# Editing a minibinder against a nuclear transport factor 2 family protein

The target is a nuclear transport factor 2 family protein.

Target sequence: MTDHRALAQWIAGYRRAWESNAPADILALFTEEAEYRTEPYSDPWTGHTEILAEWLSAADEPGETSFEWTTLVRDDQVAVVEATTVYALGPRYRNLWVIRLAPDGRASAFTEWWMEEPGEA

Starting binder: MSEAELFKALKKRLEEATSKEEAQEVIDIKENVIQENLDETGKFDAETAELIAVYAYFDIQFEWFLKR

Structure prediction before any mutation:
Amino acid sequence: MTDHRALAQWIAGYRRAWESNAPADILALFTEEAEYRTEPYSDPWTGHTEILAEWLSAADEPGETSFEWTTLVRDDQVAVVEATTVYALGPRYRNLWVIRLAPDGRASAFTEWWMEEPGEA
Amino acid sequence: MSEAELFKALKKRLEEATSKEEAQEVIDIKENVIQENLDETGKFDAETAELIAVYAYFDIQFEWFLKR
């Protein structure tokens, strides 16, 4: 079973990398041959060089953001997480994350699937 | 039909739905796919995890459809 503390630590690191866009923070999240997808069944970014390049090319200026997350399901290697991200100036996103953790706590696979919430209900 | 093709087809059907009944049909189909996969594998793994995420996606989209 994926240790809840290991998952929470990984997500805290992900928050740091998202806010910093520092290469060291980004690469600390991933094994050397990790796969990063932005939608299920898509071709992944594979490995540190590709992940870093794509992350930085797509990086926003997130400013002050917050998110809350809950685990939908997990076992000893993989978790499916639902999150809500709120930007200070606007959009809210619902996210589905699939995170496969290696024994050392880095992700060997990550799917970050975000969906912009429609306007006020 | 592959899982990716099924996902694409269900996504299109939900986007085109104009009634609760049409949207519910998509939800019913995806619920059956979850149960069939659980019955066949009996294990949770990375492929099953992505499938679960896809199914949660449809629940979210249906939630937003109902709020329209």

Nothing here has been measured at the bench; all structures and effects on binding are computed predictions.

## 1. Mutant F44W + A49V + I52L + V54T

Can you tell me whether F44W + A49V + I52L + V54T improves or worsens binding?

Result: It worsens predicted binding. In the binder's loop, F44 lies against target V73, R74, D75, V78 and V80, whereas the bulkier W44 keeps only V73. On helix 3, L52 loses target V80, T54 trades W113 for Y41, and V49 settles against V73, D75 and V78. Lost packing may outweigh the gains, so the starting binder remains the working design.

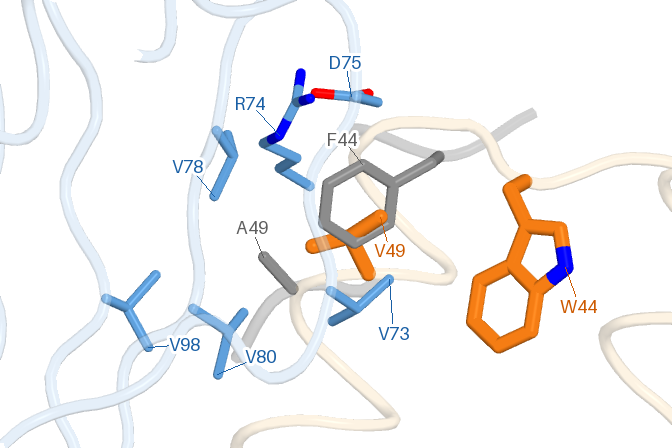
F44W and A49V near target V73, D75, V78 and V80, with old side chains gray, new ones orange and target residues blue. The close-ups each come from a single predicted structure, whose polar contacts are dashed; the discussion ignores those that don't recur across predictions.

## 2. Mutant F44M

Would F44M be considered an affinity-maturing change?

Result: No, predicted affinity stays flat. Methionine reaches only target V73 and D75, suggesting that this loop position can do without the ring's wider coverage. We keep F44.

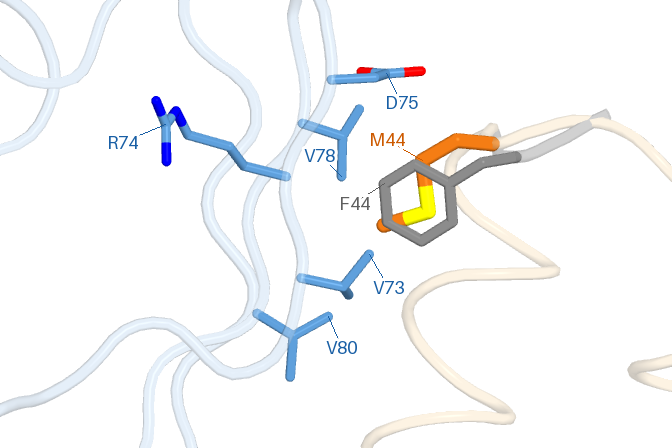
F44M beside target V73, R74, D75, V78 and V80.

## 3. Mutant F7Y + F44L + E50M + W64F

Is F7Y + F44L + E50M + W64F harmful or helpful?

Result: Helpful, according to the prediction. On helix 1, Y7 adds a hydroxyl and forms hydrogen bonds to target E39 and W113. On helix 3, a barely engaged glutamate gives way to M50, whose nonpolar chain nestles against target P40, Y41, V98 and T111. L44 covers less than phenylalanine, and F64 keeps the tryptophan's partners. Positions 7 and 50 plausibly contribute, though no edit is isolated. This becomes the working design.

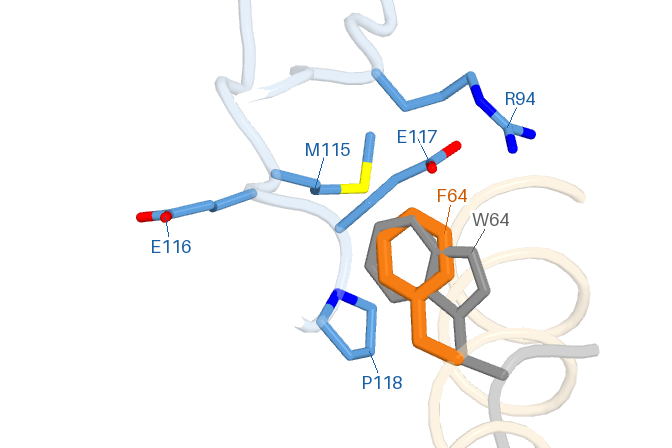
W64F beside target R94, M115, E116, E117 and P118.

## 4. Mutant K11Y + I60M + E63T

Does K11Y + I60M + E63T represent an improvement in binding?

Result: No, a large predicted regression, with no reliable placement on the target. In the working design, K11 and E63 form salt bridges with target E39 and R94 respectively, while I60 rests on E82, R94, L96 and M115. Removing the charges or reshaping that packing could be responsible. We keep none of these edits.

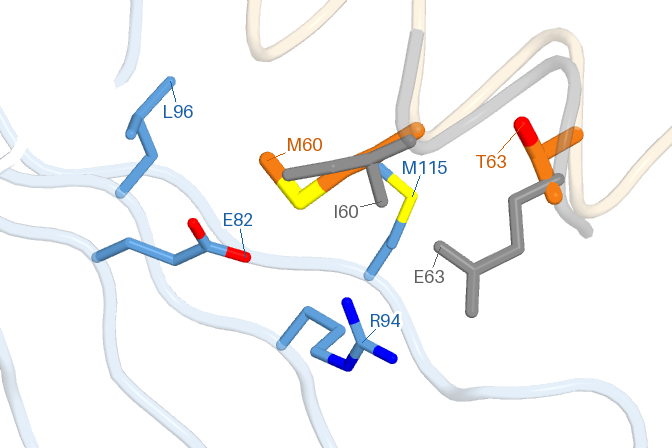
I60M and E63T near target E82, R94, L96 and M115.

## 5. Mutant A49W + Q61F + E63W

Would A49W + Q61F + E63W hurt the binder's grip?

Result: Yes, it is expected to weaken binding severely, and no trustworthy complex emerges. Binder A49 just grazes target V78, V80 and V98, and tryptophan may not fit there. Helix 3 also takes on rings at 61 and 63 and gives up its salt bridge to target R94, so the cause is uncertain. The working design stands.

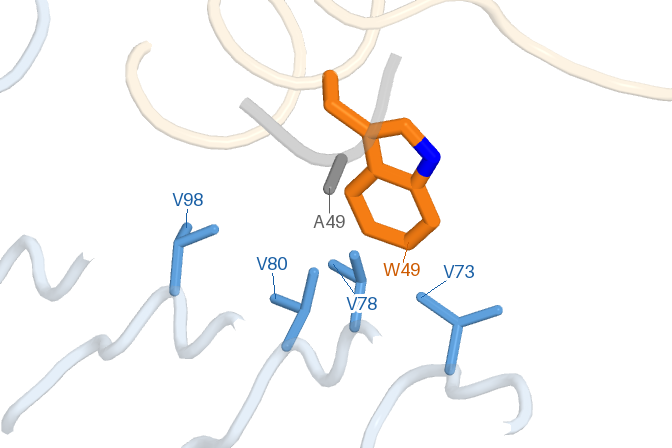
A49W overlaid on the earlier design's pose, near target V73, V78, V80 and V98.

## 6. Mutant E3K

Can you tell me whether E3K improves or worsens binding?

Result: Neither; it looks neutral in the prediction. Either residue on helix 1 leans on target Y41, so the sign of the charge seems unimportant here. E3 stays.

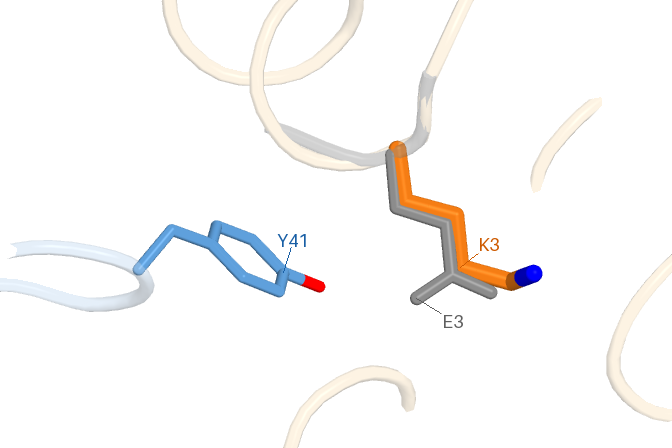
E3K beside target Y41.

## 7. Mutant A4F

Would A4F count as affinity maturation?

Result: No, computed affinity is essentially unchanged. Alanine on helix 1 already meets target Y41, and the ring finds no additional partner. We keep A4.

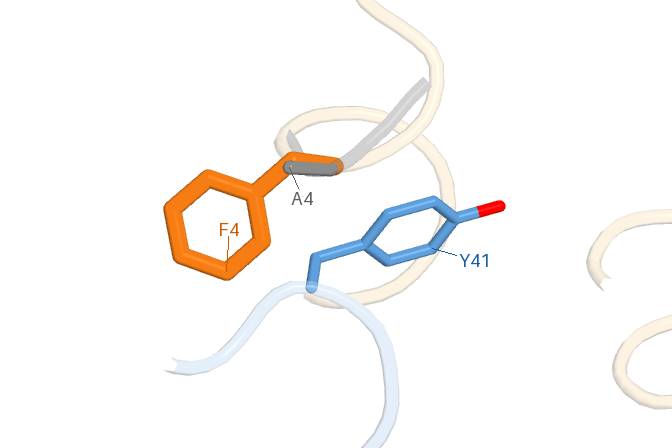
A4F beside target Y41.

## 8. Mutant Y57G

Is Y57G harmful or helpful?

Result: Very harmful, the prediction says, leaving no dependable binding arrangement. Y57 on helix 3 lies against target W113 and M115. Glycine removes that side chain and tends to loosen helices, and either effect could explain the loss in this sequence. The edit is not adopted here.

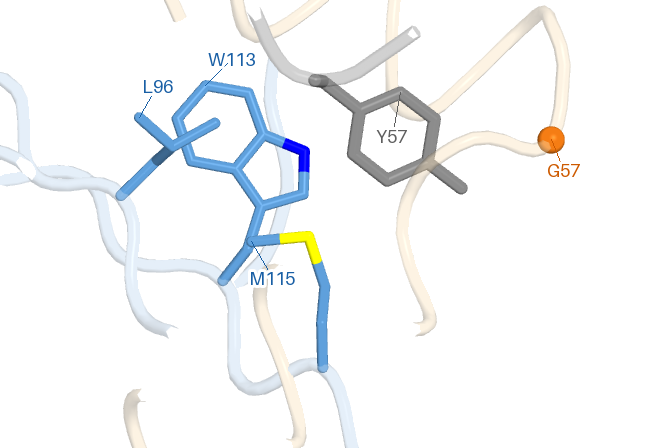
Y57G overlaid on the earlier design's pose, near target L96, W113 and M115.

## 9. Mutant E63Q

Does E63Q represent an improvement in binding?

Result: No; modelled binding is neither better nor worse. Neutral glutamine gives up the salt bridge to target R94. Meanwhile, binder K67 leaves the like-charged R94 and meets target P118, and binder Q61 settles on M115, which may compensate. E63 remains.

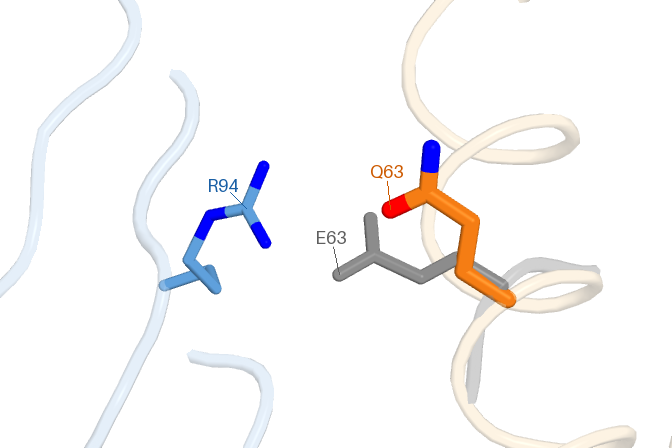
E63Q beside target R94.

## 10. Mutant A46D + M50N + F64N + K67A

Would A46D + M50N + F64N + K67A hurt the binder's grip?

Result: No, binding is predicted to hold steady. D46 on helix 3 gains a salt bridge to target R100. However, the small, polar N50 keeps only target Y41, N64 keeps only E117 and P118, and A67 cannot pair with E117 as lysine does. Gains and losses may cancel, and the working design is unchanged.

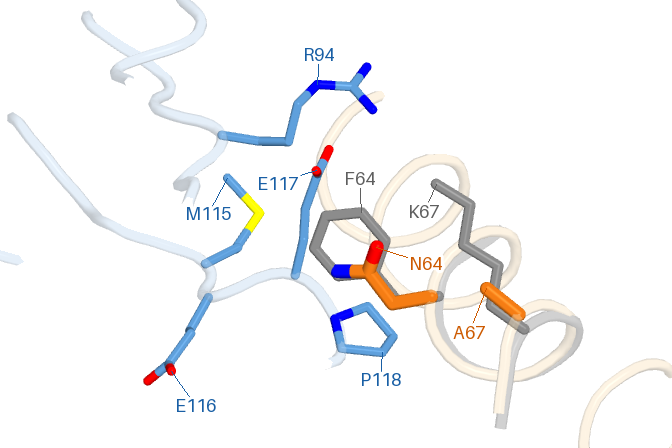
F64N and K67A near target R94, M115, E117 and P118.

## 11. Mutant Q61E

Can you tell me whether Q61E improves or worsens binding?

Result: It greatly worsens predicted binding, and the binder's position becomes uncertain. Q61 on helix 3 only brushes target M115, which hardly explains so large an effect. Perhaps a charge is costly beside that nonpolar side chain. We discard the edit.

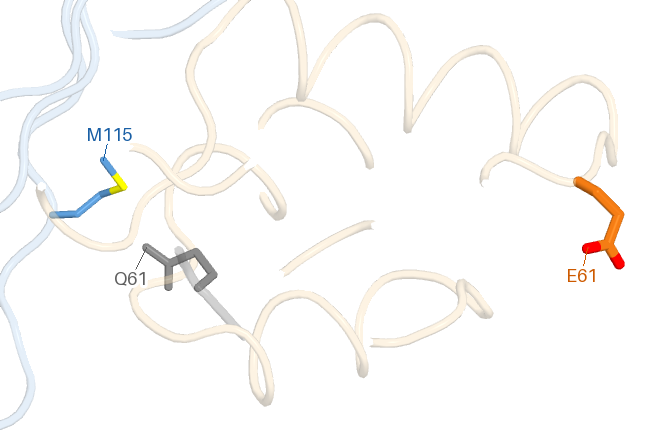
Q61E overlaid on the earlier design's pose, beside target M115.

## 12. Mutant Y7N

Would Y7N be considered an affinity-maturing change?

Result: No, it sharply erodes computed affinity, with no convincing complex. Binder Y7 both hydrogen-bonds to the target and covers its E39, P40 and Y41. Asparagine can form hydrogen bonds too, but probably lacks the necessary reach and surface. Y7 stays.

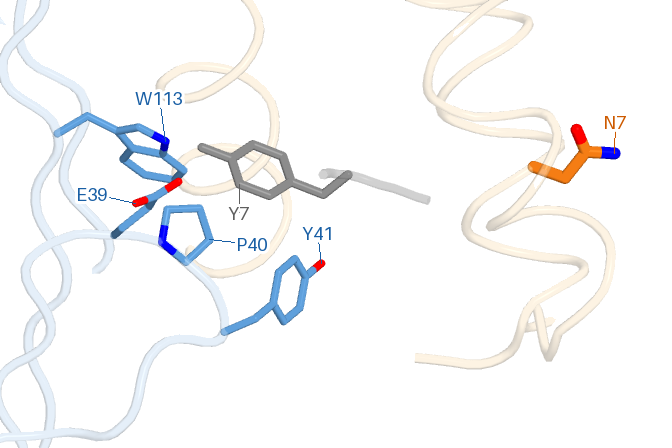
Y7N overlaid on the earlier design's pose, near target E39, P40, Y41 and W113.

## 13. Mutant Y7E + V54E + I60V + K67E

Is Y7E + V54E + I60V + K67E harmful or helpful?

Result: Decidedly harmful in the prediction, which cannot place the binder reliably. Glutamates at 7 and 67 would face the target's acidic E39 and E117, another at 54 would meet its P40 and Y41, and valine trims the packing residue at 60. Repulsion and lost packing are both plausible. Nothing carries forward.

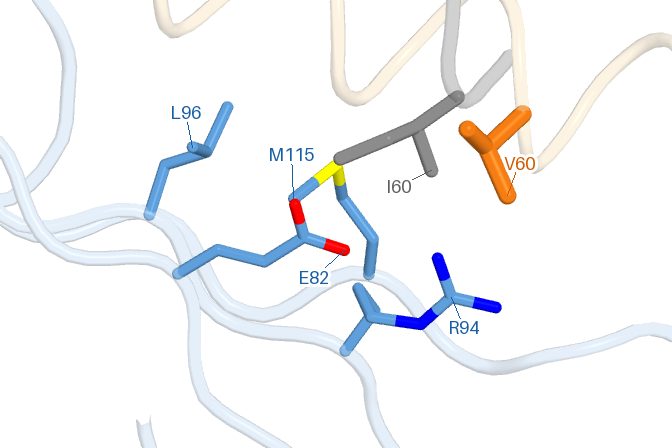
I60V overlaid on the earlier design's pose, near target E82, R94, L96 and M115.

## 14. Mutant Q61M

Does Q61M represent an improvement in binding?

Result: Yes, a predicted improvement. Where glutamine skims target M115, methionine packs against it. Taken with Q61E, this suggests that the site prefers a nonpolar side chain to a polar or acidic one. M61 joins the working design.

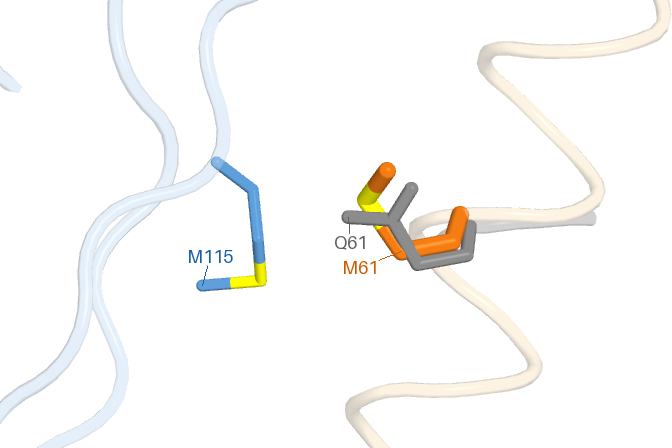
Q61M beside target M115.

## 15. Mutant A9Y + A46D + Y57G

Would A9Y + A46D + Y57G hurt the binder's grip?

Result: No, it is expected to improve it. D46 packs against target R100 and forms a salt bridge with it, Y9 on helix 1 has no consistent target contact, and G57 scarcely reaches the target. Why is glycine tolerated now? Binder M61, absent in mutant 8, comes to rest on target W113, as does binder Y7, perhaps replacing the missing ring. No edit can be credited alone, and all three enter the working design.

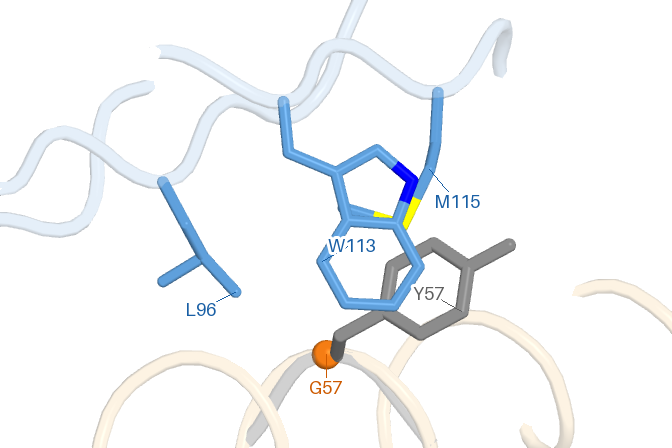
Y57G near target L96, W113 and M115.

## 16. Mutant E3Y

Can you tell me whether E3Y improves or worsens binding?

Result: Predicted binding is far worse, with no credible docking. Glutamate and lysine here both lie against target Y41, so a rigid ring may fit less easily than a flexible chain, though the contacts do not establish this. We keep E3.

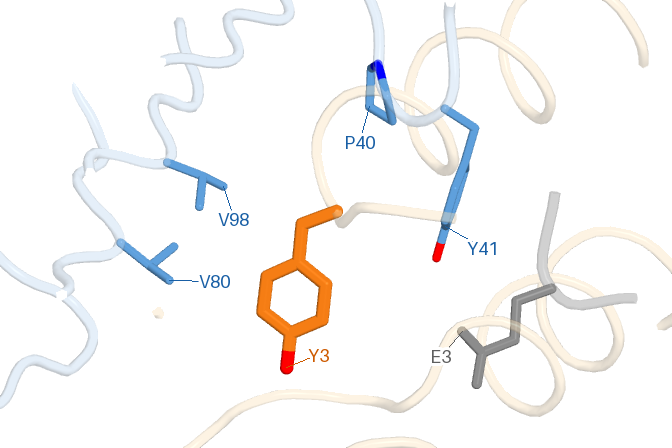
E3Y overlaid on the earlier design's pose, with target P40, Y41, V80 and V98.

## 17. Mutant A4L + L44V + F58Y

Would A4L + L44V + F58Y mature affinity?

Result: No, modelled affinity falls steeply. The shorter V44 loses target R74 and V78, while L4 still meets Y41 and Y58 still meets W113. Since M44 has equally limited contacts in mutant 2 without penalty, these changes do not readily explain the drop. The working design stands.

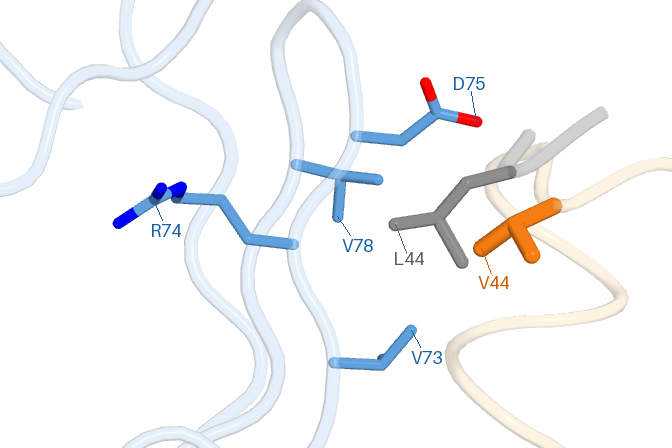
L44V beside target V73, R74, D75 and V78.

## 18. Mutant Y7E + K11E + F58L + I60M

Is Y7E + K11E + F58L + I60M harmful or helpful?

Result: Strongly harmful by prediction, with no well-defined complex. Binder Y7 and K11, both partners of target E39, become acids that probably repel it. The helix 3 edits may also disturb packing on target W113 and around L96. We set this mutant aside.

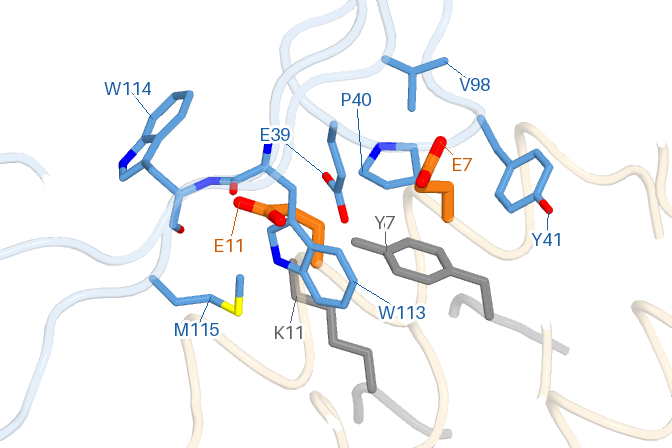
Y7E and K11E overlaid on the earlier design's pose, near target E39, P40, Y41 and W113.

## What does this target want from a binder?

The best design is mutant 15, which carries F7Y + A9Y + F44L + A46D + E50M + Y57G + Q61M + W64F. It is predicted to bind far better than the start, with a confidently modelled interface.

Final sequence: MSEAELYKYLKKRLEEATSKEEAQEVIDIKENVIQENLDETGKLDDETAMLIAVYAGFDIMFEFFLKR

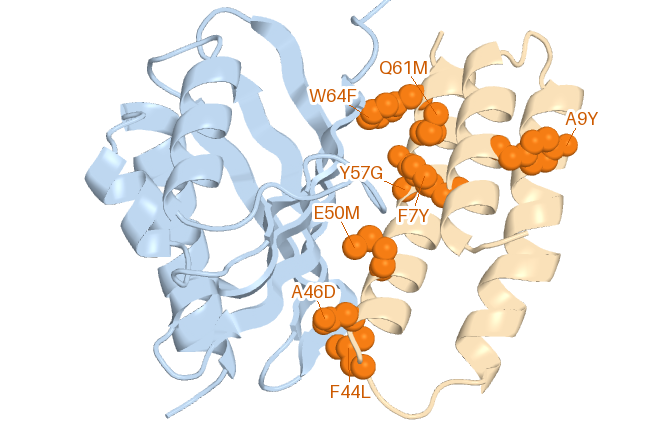
The final complex, with the target pale blue, the binder pale orange and side chains that differ from the start as orange spheres.

On helix 1, the predictions favor an aromatic residue at 7, with tyrosine both covering and hydrogen-bonding to the target's E39–Y41 loop, alongside a lysine at 11 that pairs with E39. In the binder's loop, phenylalanine, methionine or leucine at 44 can serve against target V73.

Along helix 3, they favor mostly nonpolar side chains: M50 against target P40 and V98, I60 against L96, F58 and M61 against W113, and F64 along M115–P118. An acidic D46 complements target R100. Only M61 shows a benefit as a lone edit.

The predictions argue against acids at binder positions 7 and 61, asparagine at 7, tyrosine at 3, and adding large rings at 49, 61 and 63 together. They also warn against removing the ring at 57 unless other side chains can take over its apparent job of covering target W113 and M115.